The target is the XRE family transcriptional regulator from Hymenobacter, and the binder is a minibinder of 67 residues.

Target sequence: MLTAPATPLPAYDQAQVDKRFLVELDRLLQAGAFTSYREWGLTLGVNPNYVAAIAAGRYHCNLKLLYDTVRHFPGCDFNYVVFGSAIYARPEPKEAPKRALGRRTKAPIST

Starting binder sequence: QDLARAFSAAESLPEEDKKELARNLREFFRVNRGDGDDPEALRFLFDYLRRLDPESAEKFWKEIAAQ

All the structures and all the changes in binding described here were predicted by computation, and none has been confirmed by measurement.

## Design 1: L25M + F28M

This design changed two neighboring positions on the binder's helix 2, and its computed binding went down relative to the starting design, the first reference. In the reference, L25 packed against the target's F78 and F83. F28 sat in a broad, mostly greasy pocket formed by Y12, V17, C61, N62, L63, L66 and V82. M25 kept F78 but lost F83, while M28 lost V17 and V82. The binder's D35 picked up a contact with N62. A likely reason is that the slimmer, more flexible methionines filled the space less well, though the pair can't be separated. The starting design remained the reference.

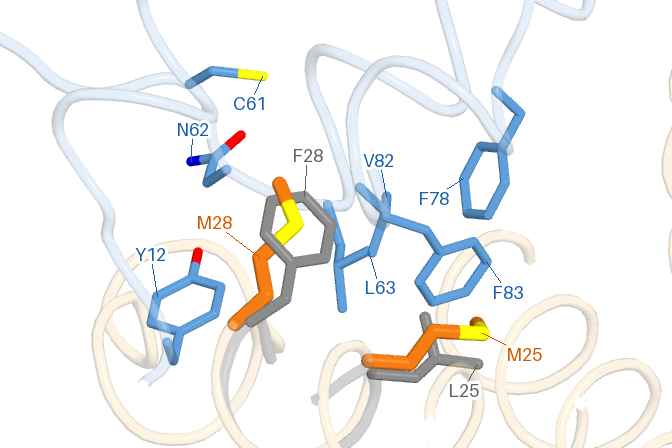
Close-up of L25M and F28M, with the old side chains in gray, the new ones in orange and the target's Y12, C61, N62, L63, F78, V82 and F83 in blue. Dashes in these pictures mark polar contacts in a single prediction; only those that persist from model to model count as bonds in the text.

## Design 2: L25D + E40D + F44S

Here helix 2 received one mutation and helix 3 two. The combination was predicted to destabilize the complex severely, and the reference stayed put. L25 had packed on the target's F78 and F83, and F44 on Y67 and F78. E40 had packed on Y67 and formed a salt bridge with R71. The model gave no reliable placement for the variant, so its new contacts can't be read. The probable problem is polarity: aspartate and serine replaced two greasy side chains facing aromatic residues. E40D kept the negative charge, but its own share is unknown.

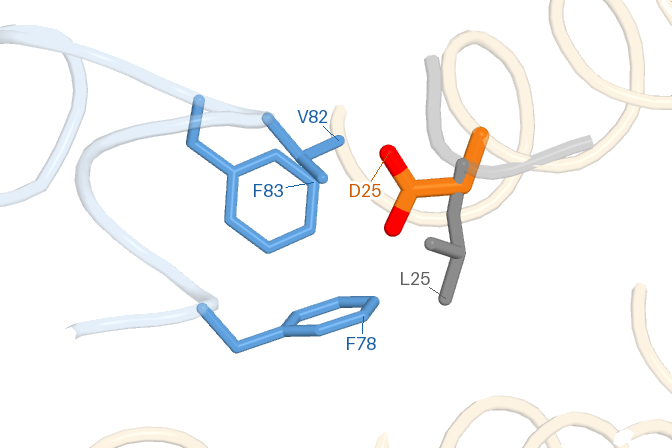
Close-up of L25D, with the variant laid onto the earlier design's pose, near the target's F78, V82 and F83.

## Design 3: F28L + E40R

F28 was mutated again, this time to leucine, together with a charge reversal at position 40. Predicted binding was about the same as the reference, which was kept. L28 touched only the target's Y12, N62 and L63, far fewer residues than F28 had. R40 still packed on Y67, but its positive charge now lay near the target's R71, where E40 had made a salt bridge. Nearby, N32 lost its hydrogen bonds to Q14 and to the backbone of C61, while V31 gained N62 and N32 gained Y59. On contacts alone a loss might be expected, so they don't explain this result.

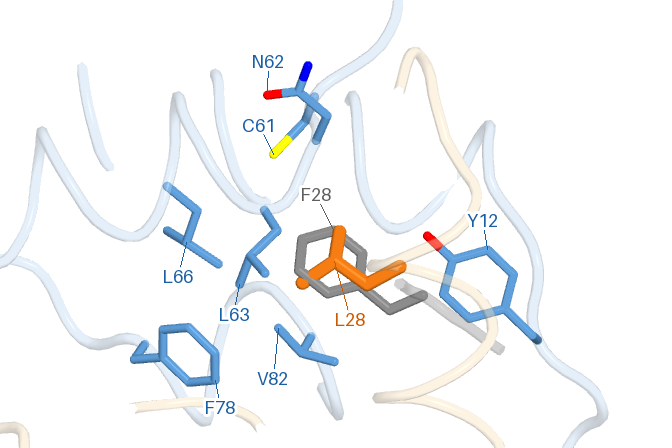
Close-up of F28L near the target's Y12, C61, N62, L63, L66, F78 and V82.

## Design 4: F28Y + D38E

This design put tyrosine at position 28 and lengthened the acidic side chain at position 38, in the loop before helix 3. Computed binding barely moved, and the starting design was still the reference. Y28 kept most of the pocket, packing on the target's Y12, V17, L63, L66 and V82, and its side chain hydrogen-bonded to the backbone of C61, N62 and L63. D38 had sat near the like-charged D68 of the target, whereas E38 had no steady contact. N32 traded its side-chain bond to the backbone of C61 for a backbone-to-backbone bond with L63, and D37 gained packing on L63. Tyrosine is close to phenylalanine in shape, which may be why the pocket accepted it, with the new polar bonds perhaps offset by what was lost.

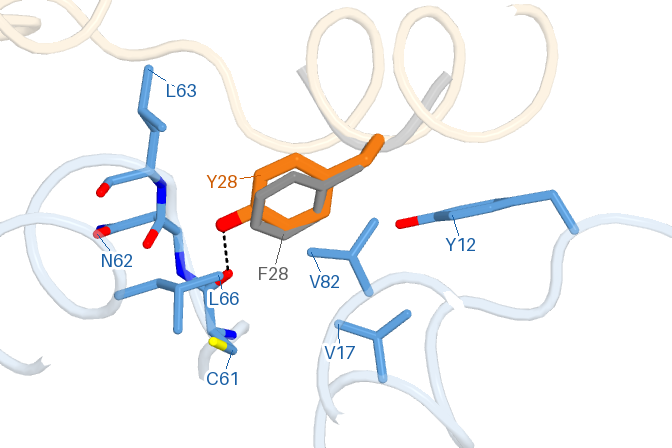
Close-up of F28Y near the target's Y12, V17, C61, N62, L63, L66 and V82.

## Design 5: A41E + Y48W

Both mutations fell on helix 3, and predicted binding was far weaker. Neither was carried forward. In the reference, the small A41 lay against the target's L63 and Y67, while Y48 packed on F78 and F83 and hydrogen-bonded to N79. The variant had no dependable predicted pose, so its contacts are unknown. Glutamate placed a larger, charged side chain where a small, greasy one had been, which is a plausible cause. The bulkier tryptophan may have contributed too, and this design can't divide the blame.

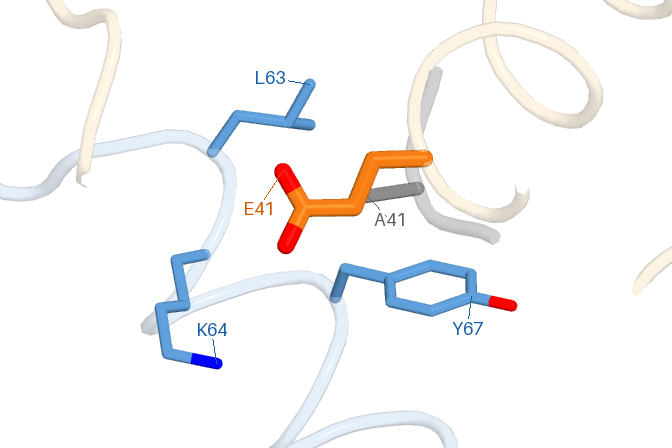
Close-up of A41E near the target's L63, K64 and Y67.

## Design 6: F28Y + E40K + Y48F

F28Y returned, now with two mutations on helix 3. The complex was predicted to be less stable than the reference, which did not change. Y28 made the same contacts as in Design 4, including the bonds to the target's backbone, and N32 again lost its bond to the backbone of C61. K40 still packed on Y67 but gave up the salt bridge with R71. F48 kept F78 and F83 but, without a hydroxyl, could not keep the hydrogen bond to N79. Since F28Y had been tolerated alongside D38E, the loss of these two polar interactions is the likelier cause, although neither was tested alone.

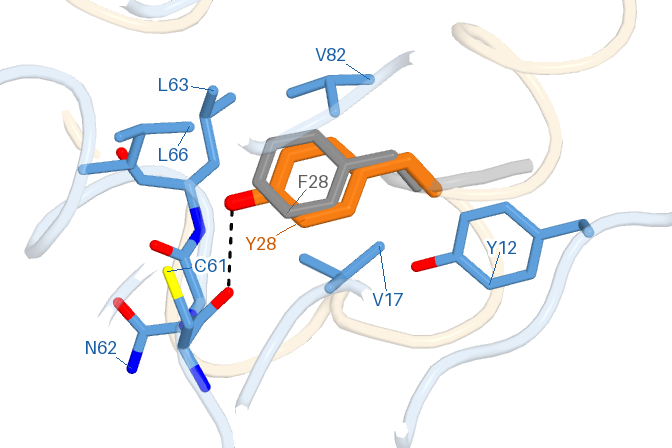
Close-up of F28Y near the target's Y12, V17, C61, N62, L63, L66 and V82.

## Design 7: L21M + N24F + E40Y

Two mutations on helix 2 and one on helix 3 left predicted binding essentially unchanged, so the reference stayed as it was. L21 had packed on the target's L9, F83 and I87, and M21 lost only L9. N24 had touched just F83, whereas F24 spread over L9, P10, A11, Y12 and F83. Y40 kept its packing on Y67 without the salt bridge to R71. The extra greasy contact from F24 may have been canceled by losses elsewhere. Whatever the balance, more contacts did not bring a predicted gain.

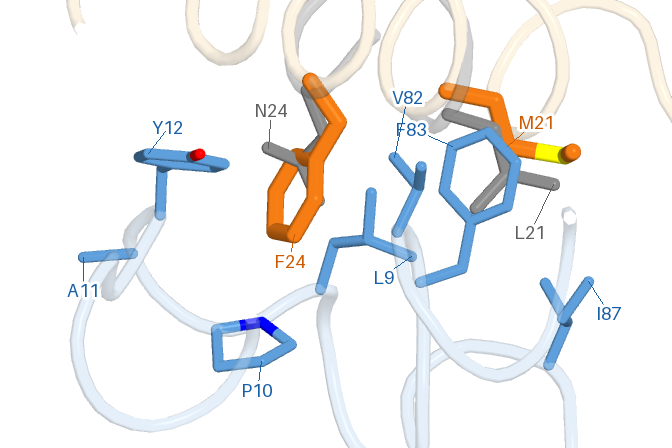
Close-up of L21M and N24F near the target's L9, P10, A11, Y12, V82, F83 and I87.

## Design 8: Q1N + L25M + Y48R

This design touched the binder's first residue, helix 2 and helix 3. Its computed binding fell, and the starting design remained the reference. Q1 had packed on the target's R71, and N1 made no steady contact. M25 kept F83 but lost F78. R48 kept F78 but lost both F83 and the hydrogen bond to N79. Near the binder's start, D2 no longer packed on P74, nor L3 on Y67 and V70. Arginine's charge is a poor replacement for an aromatic ring between two phenylalanines, which may account for part of the drop.

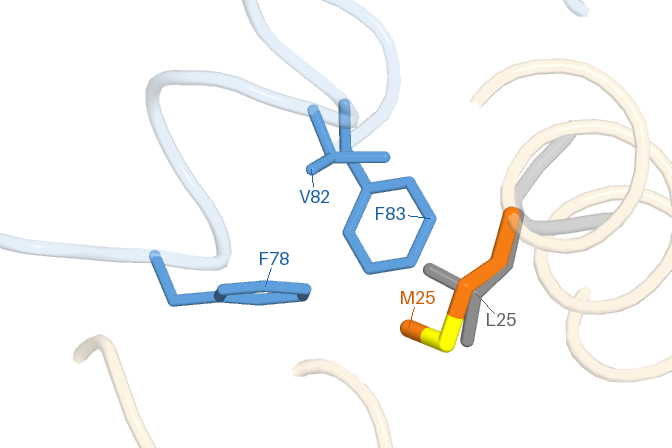
Close-up of L25M near the target's F78, V82 and F83.

## Design 9: L25F + F28H + F29M

Three mutations were made close together on helix 2, and the predicted loss of binding was large. The reference was kept. L25 had packed on the target's F78 and F83, F28 had filled its wide pocket, and F29 had made only slight contact with L63. No trustworthy pose was predicted for the variant, so the new contacts remain unknown. Histidine is more polar than phenylalanine and suits a greasy pocket poorly, while phenylalanine at position 25 may have been too large. Either could have contributed.

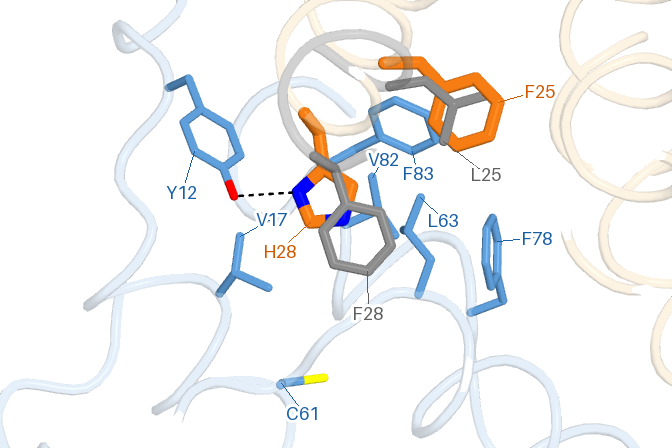
Close-up of L25F and F28H near the target's Y12, V17, C61, L63, F78, V82 and F83.

## Design 10: A6T + N32K + A41L

These mutations were spread over helix 1, a loop and helix 3. Predicted binding held about level, and the starting design was retained. T6 kept the backbone hydrogen bond to the target's N79 and added packing on F78. K32 lost the side-chain hydrogen bonds N32 had made to Y12, Q14 and the backbone of C61, leaving a backbone bond to N62. L41 kept L63 and Y67 and added K64. Elsewhere, V31 gained N62 and E40 lost its packing on Y67. The added greasy contact at positions 6 and 41 may have balanced the polar bonds lost at position 32.

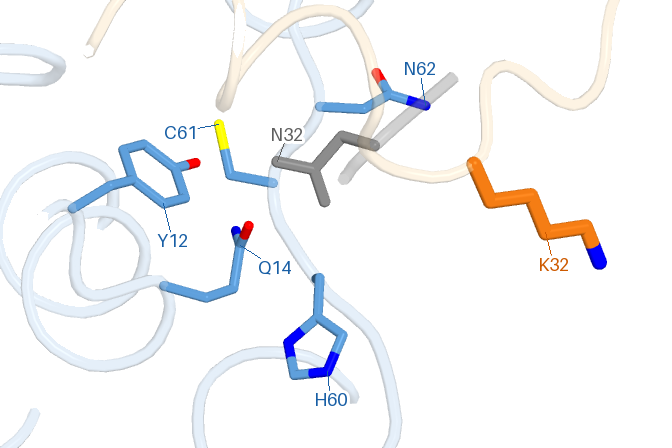
Close-up of N32K near the target's Y12, Q14, H60, C61 and N62.

## Design 11: D2A + N24D

One mutation lay in the loop at the binder's start and the other on helix 2. Predicted binding was stronger, and this design became the new reference, carrying both mutations forward. D2 had packed on the target's P74 and hydrogen-bonded to the backbone of G75; A2 kept only the packing. D24 packed on F83, just as N24 had. With one bond lost and no contact gained, the listed contacts don't explain the improvement, and neither mutation can be credited alone.

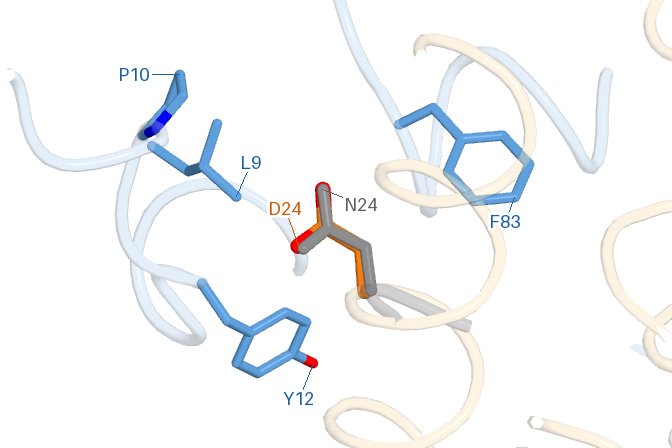
Close-up of N24D near the target's L9, P10, Y12 and F83.

## Design 12: R23E + V31T

Starting from the new reference, this design mutated helix 2 and the loop after it. Computed binding went down, and neither mutation was kept. R23's side chain had hydrogen-bonded to the backbone of the target's P10, while E23 had no steady contact. V31 had packed on Y12 and Q14, and T31 kept only Q14. The lost bond and the lost contact with Y12 both fit the drop, but their shares are unknown.

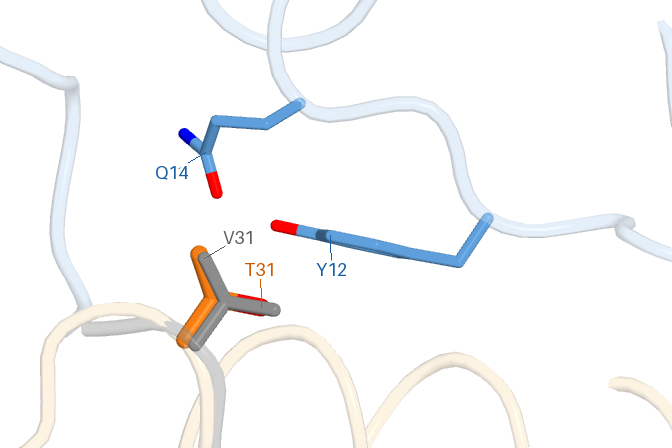
Close-up of V31T near the target's Y12 and Q14.

## Design 13: A9R + F28M + L45I

The mutations were on helices 1, 2 and 3, and predicted binding became much weaker. The reference still had only D2A + N24D. R9 looked promising on paper, with a salt bridge to the target's D77 and a hydrogen bond and packing on Y88, where A9 had made only marginal contact. M28 lost just L66 from the pocket, and I45 still packed on L63. Around them, L25 lost F83, A41 lost L63, and N32 lost its bond to the backbone of C61. These scattered losses hint at a disturbed fit, but they don't clearly explain so large a drop.

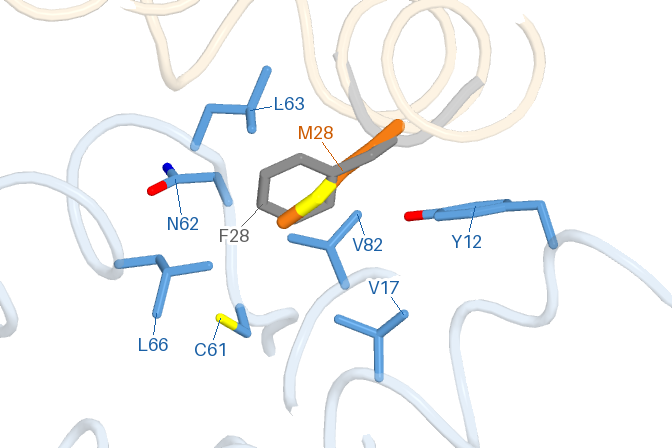
Close-up of F28M near the target's Y12, V17, C61, N62, L63, L66 and V82.

## Design 14: R23V + E27Y + E40L

Three charged side chains were replaced by uncharged ones, and the complex was predicted to be less stable. The reference was unchanged. V23 lost the hydrogen bond to the backbone of the target's P10. Y27 packed on Y12, as E27 had. L40 kept Y67 but could not form the salt bridge with R71. D24 gained Y12, while V31 lost it and D38 lost K64. The missing polar interactions at positions 23 and 40 are a reasonable, though unseparated, explanation.

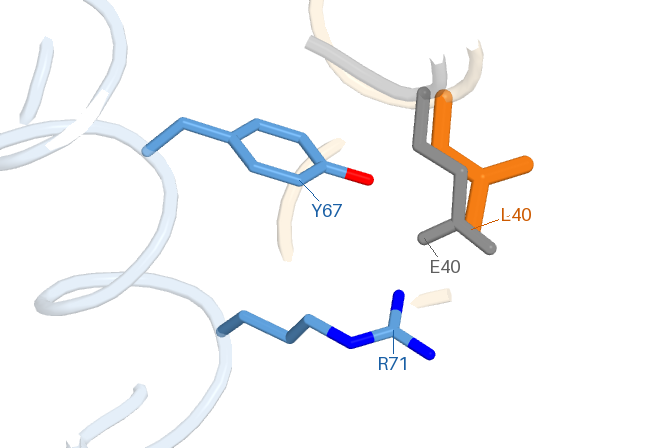
Close-up of E40L near the target's Y67 and R71.

## Design 15: A6F + L21M + A41V

This design enlarged two small side chains, on helices 1 and 3, and changed one on helix 2. It was predicted to stabilize the complex, and it became the reference with all three mutations. A6 had offered only a backbone hydrogen bond to the target's N79. F6 kept that bond and packed on V70, D77, F78 and N79. M21 held F83 and added I87, while V41 still packed on L63 and Y67. R5 gained a side-chain bond to the backbone of P74, E40 a hydrogen bond to Y67, and D24 a contact with Y12; A2 lost P74 and V31 lost Y12. The new aromatic surface at position 6 is the clearest gain, though its share wasn't isolated.

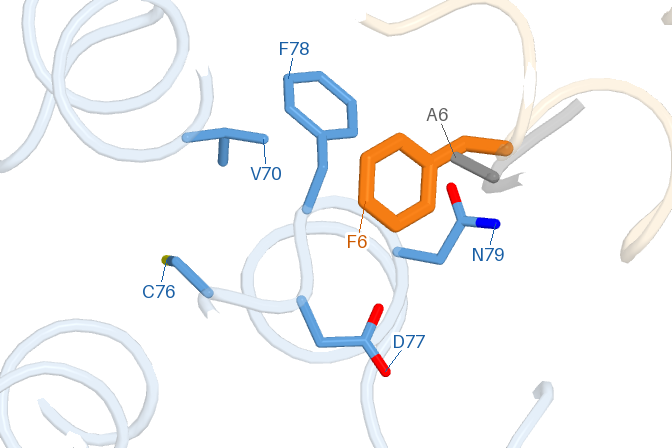
Close-up of A6F near the target's V70, C76, D77, F78 and N79.

## Design 16: L3I + R5A + R23F

Two mutations near the binder's start were joined by one on helix 2. Predicted binding was weaker, and the reference was kept. I3 held the target's Y67 but lost V70. A5 lost the side-chain bond to the backbone of P74. R23 had made only marginal contact with P10 and A11 in this reference, and F23 made no steady contact at all. D24 also lost Y12. The shorter A5 cannot replace arginine's polar bond, which may be part of the cause.

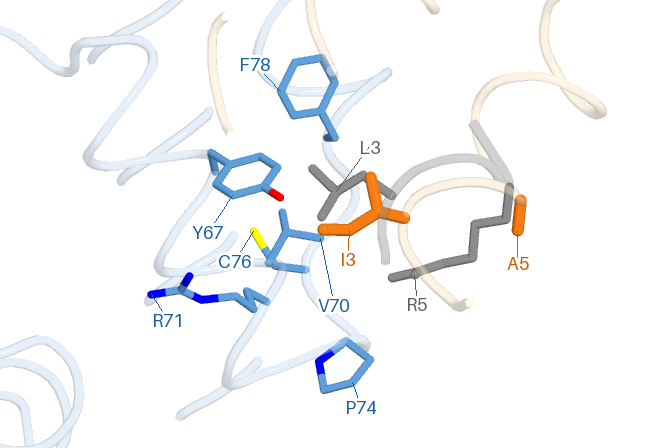
Close-up of L3I and R5A near the target's Y67, V70, R71, P74, C76 and F78.

## The final design

The best design overall was Design 15, which carries D2A, A6F, L21M, N24D and A41V. Its predicted binding is stronger than that of the starting design.

Final binder sequence: QALARFFSAAESLPEEDKKEMARDLREFFRVNRGDGDDPEVLRFLFDYLRRLDPESAEKFWKEIAAQ

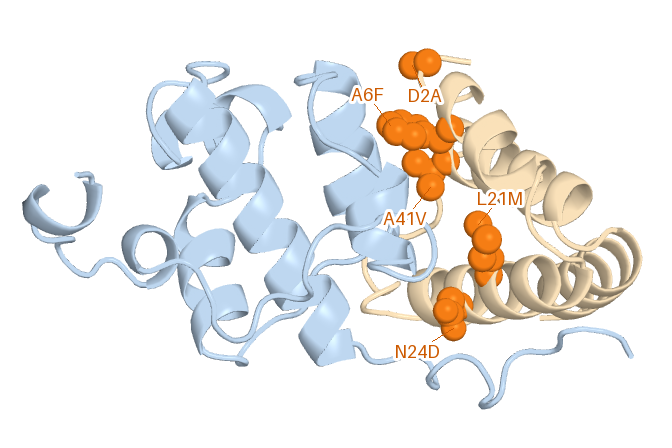
The whole final complex, with the target in pale blue, the binder in pale orange and the side chains that differ from the start as orange spheres.

## What this target wants from a binder

The predictions favor a greasy core on helices 2 and 3. Position 28 faces the target's pocket around Y12, L63 and V82, and suits a large, mostly greasy side chain. Phenylalanine was kept throughout, and tyrosine and leucine each held level in one design. Methionine and histidine appeared only in designs that lost ground, always with other mutations. Leucine is the safest choice at position 25, against F78 and F83: methionine, phenylalanine and aspartate all came with losses.

On helix 3, position 41 favors a small or medium greasy residue against L63 and Y67, and glutamate there is best avoided. Tyrosine at position 48 combines packing on F78 and F83 with a hydrogen bond to N79, and no design that replaced it held level. On helix 1, position 6 has room for an aromatic ring beside V70 and F78.

The polar edge is less clear-cut. Glutamate at position 40 can pair with R71 or bond to Y67, yet arginine and tyrosine there were each tolerated once. Arginine at position 23 is worth keeping, since all three replacements came with weaker predicted binding, as is arginine at position 5, on thinner evidence. Aspartate at position 24 accompanied a gain that the contacts don't explain.

The broadest caution is against putting charge or strong polarity into the greasy core. Counting contacts is not enough either, since some designs gained them without any predicted benefit. Most mutations were tested in combination, so these preferences are good starting points for single-mutation tests, not settled rules.